# Substitutions in an antibody Fv against a helix-turn-helix protein

The target was a helix-turn-helix protein from Streptomycetaceae: MTLSTAPPPIVGPPTLTAEEKLRLYTPEEVFELKLLRWSPRTLLDQAYAKKIPHTKSGGRICFRLDHIWAIQQAGDVNPATRGRRTRAAA

The starting Fv, with each chain numbered sequentially and prefixed H: or L: (target residues have no prefix), was: VH: QVQLVQSGAEVKKPGSSVKVSCKASGGSLYSNVVHWVRQAPGQGLEWMGEILLRVNFADYNQRFKGRVTITADESTSTAYMELSSLRSEDTAVYYCARQDEIGDYYALLIWGQGTLVTVSS VL: DIVMTQTPLSLSVTPGQPASISCRSSQSLLLQDGSSSLHWYLQKPGQSPQLLIYEATNRLSGVPDRFSGSGSGTDFTLKISRVEAEDVGVYYCMQMLEDPYTFGQGTKLEIK

Folding the sequences together gives this model.
């Protein structure tokens, strides 16, 4: 007998400590720490093309955790915001 | 032994445009950020903008107010800088420089030989 | 824009004597890792700029050890322990913390 489990809750953005809010990650760090599955080259290309949130410091592309969170969220499928412009009439 | 080879000197009239090229010899620019820097005679260095050739997307110093266009031809590892509505104040040597990683840091390591652009009536 | 101020603007040195060039930024150039986004270039007569020191203190491979960089944040110094004839040219500091990237006015080094 197998028991079904409730669907996982929709995960909101994490609460950041002050230290986490200030930290900048390089594309290599993002990849090594498995914060995103994109290669460092892909992260650089996406940032330079202005397709993902980032910051530039010291001639380097870097990311805060809220940037990484936003990139992760852009890839998510959420029934309430999924395409086809479904209107919430009620 | 990468070298950046720039196009030759040009003499231009006010109001015209100039396009300077910058090509890698002994290597590639495709995966690099290339910067453009100019130097008026007897003056210092002024950053104009940058481009990552692989994505062909440029950022500019706002001082040039849309007069500068930086582009790339990825197939030939060549970056271009075009400056329009030329004025006598635009007389300068124009350099391209490649941004390289040195240890964990980035700097403008490899510079082109420079291109003199003279704007005179 | 971050303003970079060099002093002196001109320096005349007897061969074999030390030289010191100051660079000050209008804002801190500190990066998260404690390094400073400040680079030193030499432009010899008739040549393109060449990198000497990156991130304030790191001497580029092949640059003679008579060159050293120091400082952090807003105040930086380039020192030449014993000036040689080949050191003649204009020295520039450059910040790459944020665009537009900016250079100091330059310090012309001459042999007297």

All structures and changes in binding were computational predictions, and none was checked by experiment.

## 1. H:Arg54 to Trp

H:Arg54 in CDR-H2 formed a salt bridge with Asp45 and lay against both that residue and the like-charged Arg41. Replacing it with tryptophan was predicted to be deleterious, and the starting design remained the current lead. The mutant could not be placed reliably on the target. Losing the salt bridge probably cost more than was gained by easing repulsion from Arg41.

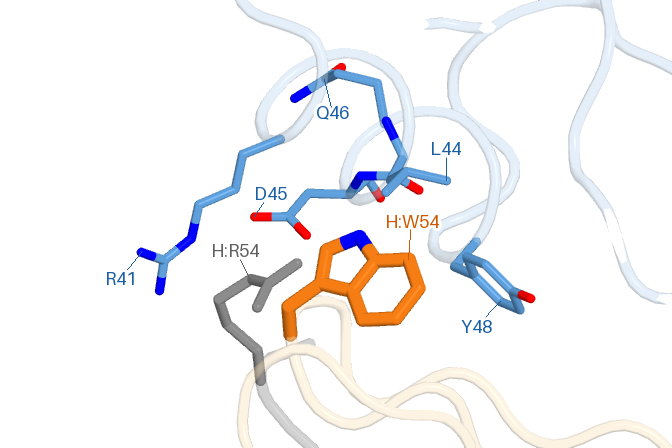
H:Arg54 to Trp is overlaid on the earlier pose, with the old side chain gray, the new one orange, and target residues including Arg41, Asp45 and Tyr48 blue. In every panel, a dashed line is a polar contact in that particular model; the text goes by what most predictions agree on, which may be fewer bonds.

## 2. L:Gln32 to Asn

In CDR-L1, L:Gln32 rested against Arg23 and Leu24 and hydrogen-bonded to the Leu24 backbone. The asparagine mutant ranked lower than the current lead. Its binding geometry was uncertain, but asparagine carries the same amide on a shorter side chain and may have fallen short of that backbone.

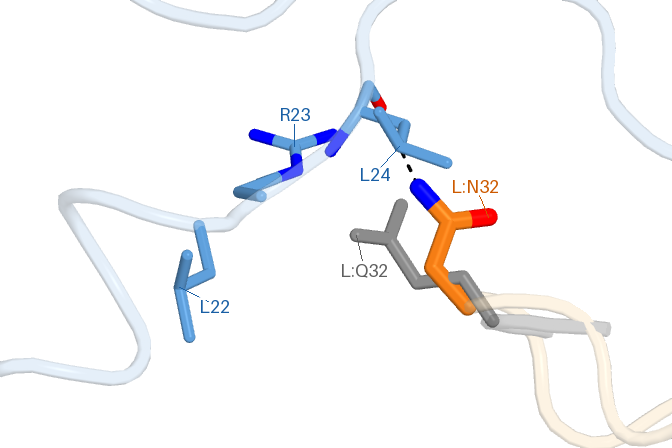
L:Gln32 to Asn is shown beside Leu22, Arg23 and Leu24.

## 3. H:Asp104 to Gly

H:Asp104 in CDR-H3 hydrogen-bonded to Arg60 through its backbone. Substitution with glycine was predicted to stabilize the complex, and this mutant became the current lead.

The backbone bond survived, as it needed no side chain. H:Glu101 gained a salt bridge with Arg60 and H:Tyr106 settled against Gly59, while H:Gln99 lost its hydrogen bond to the Gly59 backbone. Glycine allows backbone angles that other residues resist, which may have let the loop fit better around Arg60.

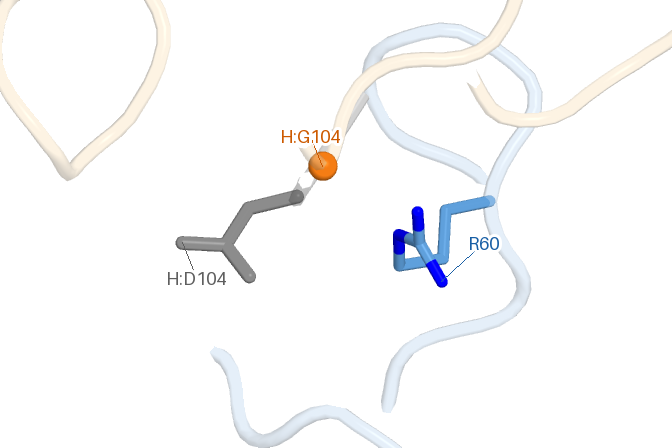
H:Asp104 to Gly is shown with Arg60.

## 4. H:Val33 to Gln

H:Val33 in CDR-H1, which lay against Tyr48, was changed to glutamine. The mutant scored below the current lead.

Glutamine kept the contact and added a hydrogen bond to Tyr48. H:Gln99 regained its bond to Gly59 and L:Asp99 paired with Lys56, but the salt bridge from H:Glu101 to Arg60 disappeared. The new bonds may not have repaid that loss and the cost of stripping water from an amide.

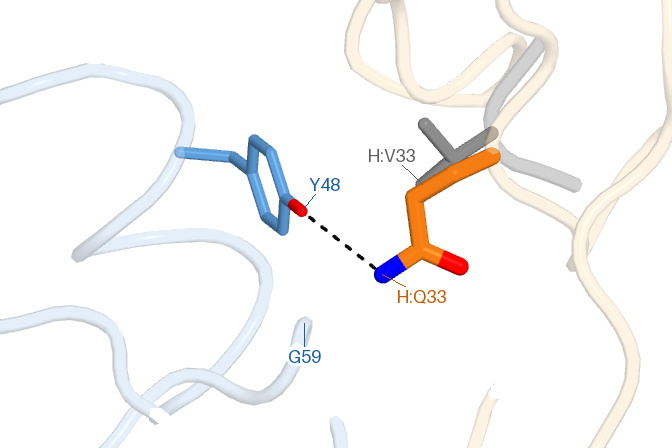
H:Val33 to Gln appears with Tyr48 and Gly59.

## 5. H:Glu50 to His

Histidine replaced H:Glu50, the CDR-H2 residue that formed a salt bridge with Lys56. This substitution was expected to hurt binding severely. No dependable model of the complex emerged. Histidine is mostly uncharged at neutral pH and shaped quite differently from glutamate, so it probably could not engage the lysine in the same way.

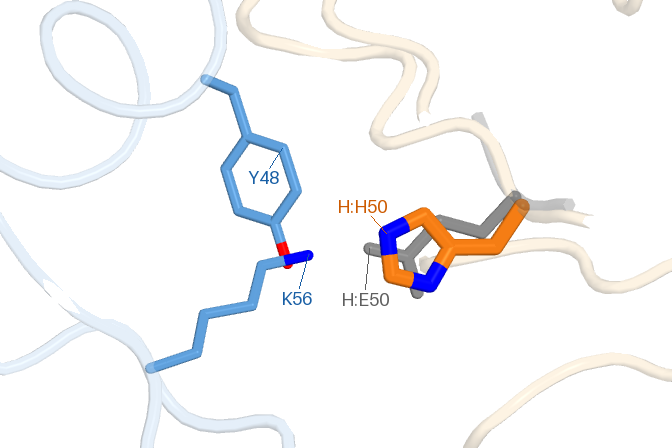
H:Glu50 to His is superimposed on the earlier pose near Tyr48 and Lys56.

## 6. H:Val55 to Gln

H:Val55 in CDR-H2 nestled against Asp45, Tyr48 and Ala49 on a target helix. With glutamine there, the mutant ranked far lower than the current lead. Its position on the target was unresolved. A compact, nonpolar side chain plausibly suited this helical surface better than a long, flexible, polar one.

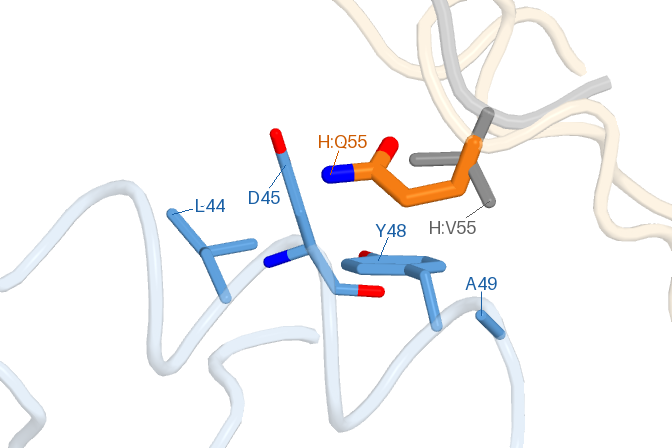
H:Val55 to Gln is laid onto the earlier pose beside Leu44, Asp45, Tyr48 and Ala49.

## 7. L:Gln32 to Phe

L:Gln32, still touching Arg23 and Leu24 and bonded to the Leu24 backbone, was exchanged for phenylalanine. The substitution was predicted to destabilize the complex. The ring leaned on Leu22 and kept none of the glutamine's contacts. It could not form the hydrogen bond, and its nonpolar contact was apparently too little compensation.

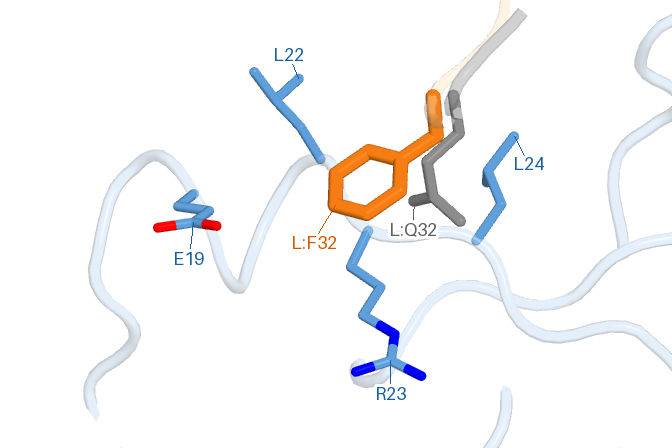
L:Gln32 to Phe is drawn with Glu19, Leu22, Arg23 and Leu24.

## 8. L:Gln32 to Asn with H:Gly104

Asparagine was tried again at L:Gln32, now in the design carrying H:Gly104, where the glutamine made the same contacts with Arg23 and Leu24. The mutant scored far below the current lead. Again there was no trustworthy pose. Shorter reach remained a likely cause, though the contacts did not explain why the penalty was larger this time.

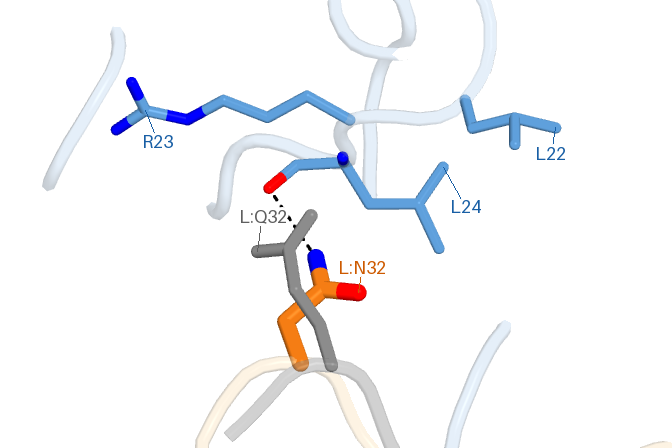
L:Gln32 to Asn appears next to Leu22, Arg23 and Leu24.

## 9. H:Asp59 to Asn

In the current lead, H:Asp59 of CDR-H2 formed salt bridges with Lys50 and Lys56. Changing it to asparagine was predicted to be strongly deleterious. The new contacts could not be assigned with confidence. Because asparagine nearly matches aspartate in size and shape, the result pointed to the negative charge as the important feature.

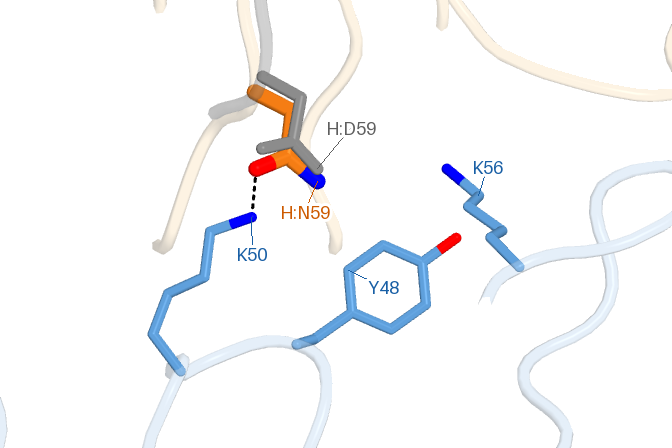
H:Asp59 to Asn is shown with Tyr48, Lys50 and Lys56.

## 10. H:Glu101 to Ile

H:Glu101 in CDR-H3, a salt-bridge partner of Arg60, was replaced with isoleucine. The substitution was predicted to be neutral and was not carried forward.

Isoleucine lay against Tyr48, while L:Asp33 and L:Glu55 took over the pairing with Arg60. The bridge from H:Asp59 to Lys56 was lost, as were the backbone hydrogen bonds from H:Gly104 to Arg60 and from L:Met96 to Gly59. Gains and losses seemed to cancel.

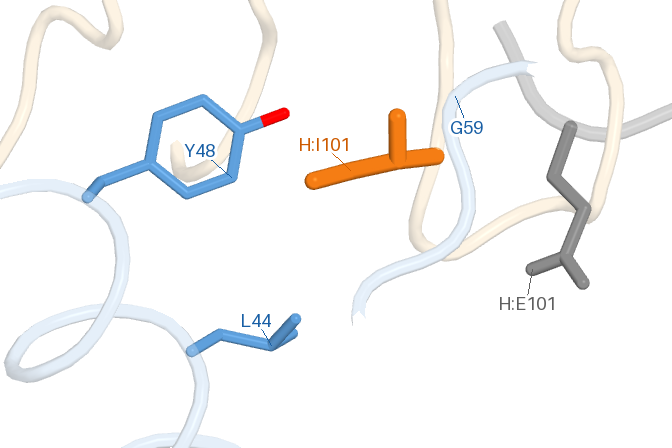
H:Glu101 to Ile is shown near Leu44, Tyr48 and Gly59, with the old binder laid onto the new pose.

## 11. H:Ser31 to Asp

H:Ser31 in CDR-H1 had no steady contact with the target. An aspartate there was predicted to be beneficial, and the mutant, which retained H:Gly104, became the current lead.

The new carboxylate formed a salt bridge with Arg41 without displacing any other contact. Since Arg41 also sat near H:Arg54, the added negative charge may have softened the repulsion between the arginines.

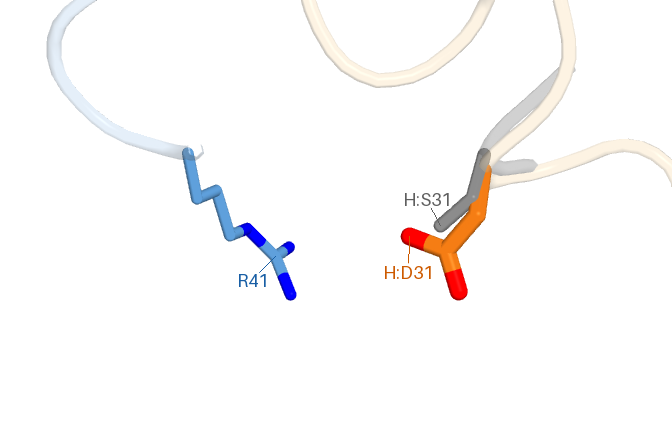
H:Ser31 to Asp is drawn beside Arg41.

## 12. H:Leu52 to Ser

Serine took the place of H:Leu52, a CDR-H2 residue resting on Tyr48. The mutant ranked much lower than the current lead and gave no reliable bound structure. Small, polar serine probably left the tyrosine ring without the nonpolar cover that leucine had supplied.

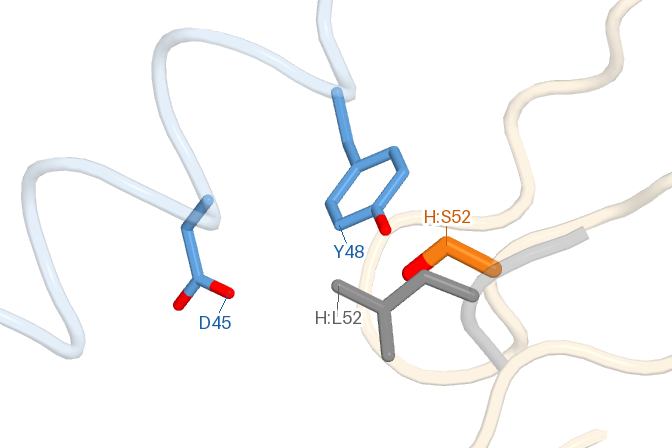
H:Leu52 to Ser appears with Asp45 and Tyr48.

## 13. H:Arg54 to Asn

H:Arg54, still lying against Arg41 and salt-bridged to Asp45, was changed to asparagine. This was predicted to destabilize the complex greatly. The mutant's placement was uncertain. Neither a large aromatic nor a small polar residue had stood in for arginine, suggesting that the position needed a positive charge able to reach Asp45.

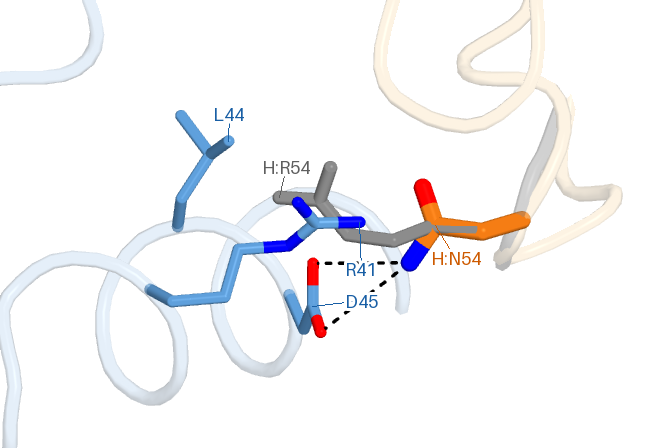
H:Arg54 to Asn is shown with Arg41, Leu44 and Asp45.

## 14. L:Ser37 to Val

L:Ser37 in CDR-L1 only grazed Gly58. Its valine mutant scored far below the current lead.

Valine made fuller contact with Gly58, and L:Gln32 gained a hydrogen bond to the Leu22 backbone and contact with Arg23. These additions did not explain the outcome. One possibility was that a bulkier side chain crowded the target loop where L:Met96 and L:Leu97 bonded to its backbone.

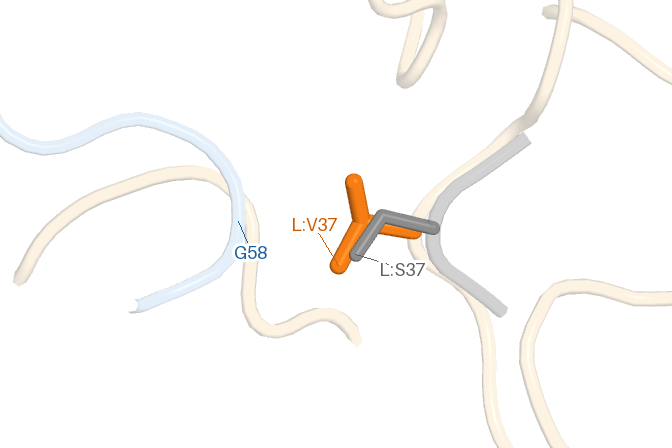
L:Ser37 to Val is drawn next to Gly58.

## 15. H:Leu52 to Phe

H:Leu52, in contact with Tyr48, was this time replaced with phenylalanine. The mutant ranked about level with the current lead, so leucine stayed.

The ring touched Leu44 as well as Tyr48. However, H:Asp31 lost its bridge to Arg41, H:Arg54 its packing against Asp45, and H:Val55 its contact with Ala49. Unlike serine, phenylalanine preserved the nonpolar cover, but its bulk seemed to shift its neighbors.

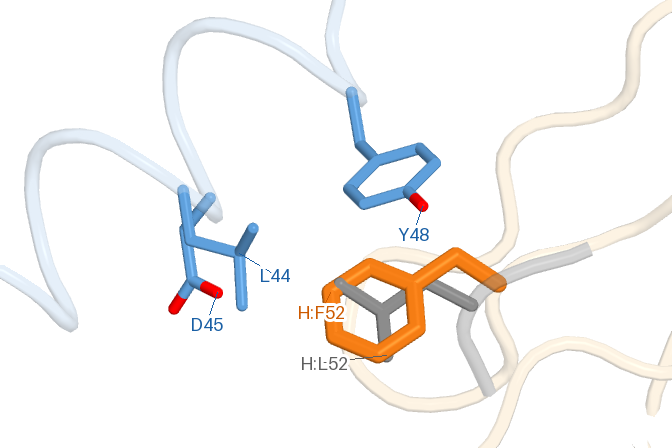
H:Leu52 to Phe appears beside Leu44, Asp45 and Tyr48.

## 16. L:Ser37 to Arg

Arginine was substituted for L:Ser37, which lightly brushed Gly58. The change was expected to hurt binding badly, and no convincing pose was found. Together with the valine mutant, this suggested that there was little room beside the target loop. A positive charge may also have been unwelcome on a loop-facing residue, since that loop carries Arg60 at its end.

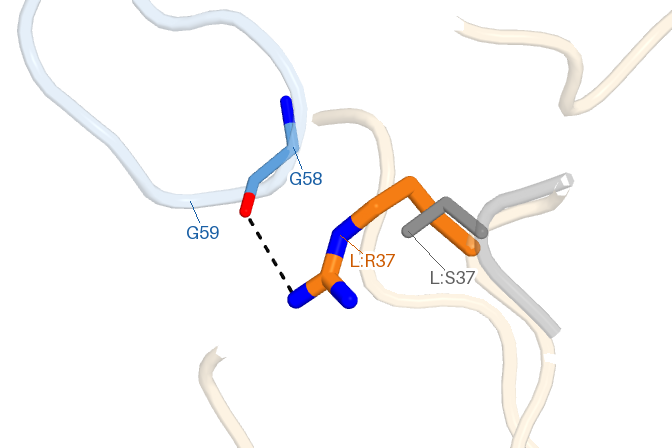
L:Ser37 to Arg is shown with Gly58 and Gly59.

## 17. H:Glu50 to Asp

H:Glu50, paired with Lys56, was changed to aspartate. The substitution was predicted to be highly deleterious, and the bound geometry was left in doubt. Aspartate keeps the charge but is one methylene shorter. Read alongside the histidine mutant, this implied that both charge and reach mattered here.

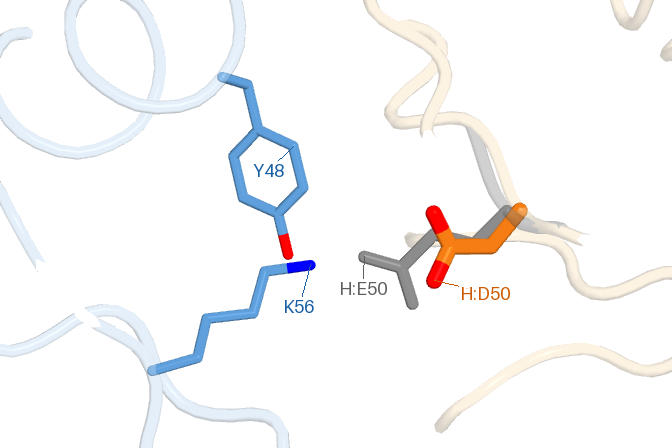
H:Glu50 to Asp is overlaid on the earlier pose beside Tyr48 and Lys56.

## 18. H:Phe57 to Gly

H:Phe57 in CDR-H2 lay across Tyr48, Ala49 and Lys50. The glycine mutant scored above the current lead and replaced it.

Glycine only skimmed Tyr48, and H:Val55 lost contact with Ala49. In return, H:Glu50 hydrogen-bonded to Tyr48, H:Leu52 reached Leu44, and the H:Ala58 backbone hydrogen-bonded to Lys50. Removing the ring, or freeing the backbone, may have let the rest of CDR-H2 sit more snugly on the target.

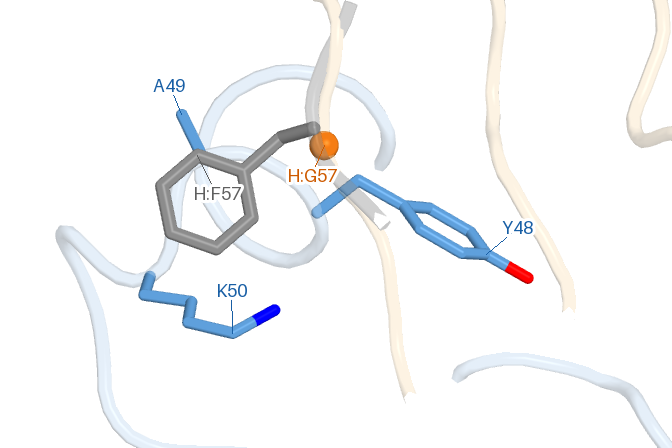
H:Phe57 to Gly is drawn with Tyr48, Ala49 and Lys50.

## The final design and what the predictions favored

The best design combined H:Asp104 to Gly, H:Ser31 to Asp and H:Phe57 to Gly. It ranked far higher than the start in predicted binding, and its interface was modelled with moderate confidence.

Final sequence: VH: QVQLVQSGAEVKKPGSSVKVSCKASGGSLYDNVVHWVRQAPGQGLEWMGEILLRVNGADYNQRFKGRVTITADESTSTAYMELSSLRSEDTAVYYCARQDEIGGYYALLIWGQGTLVTVSS VL: DIVMTQTPLSLSVTPGQPASISCRSSQSLLLQDGSSSLHWYLQKPGQSPQLLIYEATNRLSGVPDRFSGSGSGTDFTLKISRVEAEDVGVYYCMQMLEDPYTFGQGTKLEIK

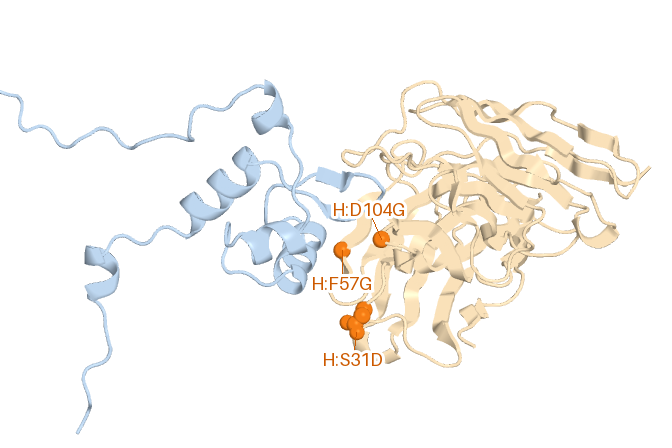
The whole final complex is shown with the target pale blue, the binder pale orange, and side chains that differ from the start as orange spheres.

The predictions favored acidic side chains facing the target's basic ones: H:Asp31 at Arg41, H:Asp59 at Lys50 and Lys56, and the full length of H:Glu50 at Lys56. H:Arg54 supplied the opposite charge for Asp45. The pairing of H:Glu101 with Arg60 appeared replaceable when light-chain acids took over.

Around Tyr48, the models preferred nonpolar residues, with valine at H:33 and H:55 and either leucine or phenylalanine at H:52. Glycine was favored at H:57 and H:104, probably because it let neighboring residues engage. In the light chain, L:Gln32 reached the Leu24 backbone and a small serine suited L:37. L:Met96 and L:Leu97, which were never varied, held the Gly58 loop through backbone hydrogen bonds.

The predictions argued against removing the charge at H:50, H:54 or H:59, shortening H:Glu50 or L:Gln32, trading that glutamine for an aromatic ring, enlarging L:Ser37, or placing polar side chains at the nonpolar positions around Tyr48.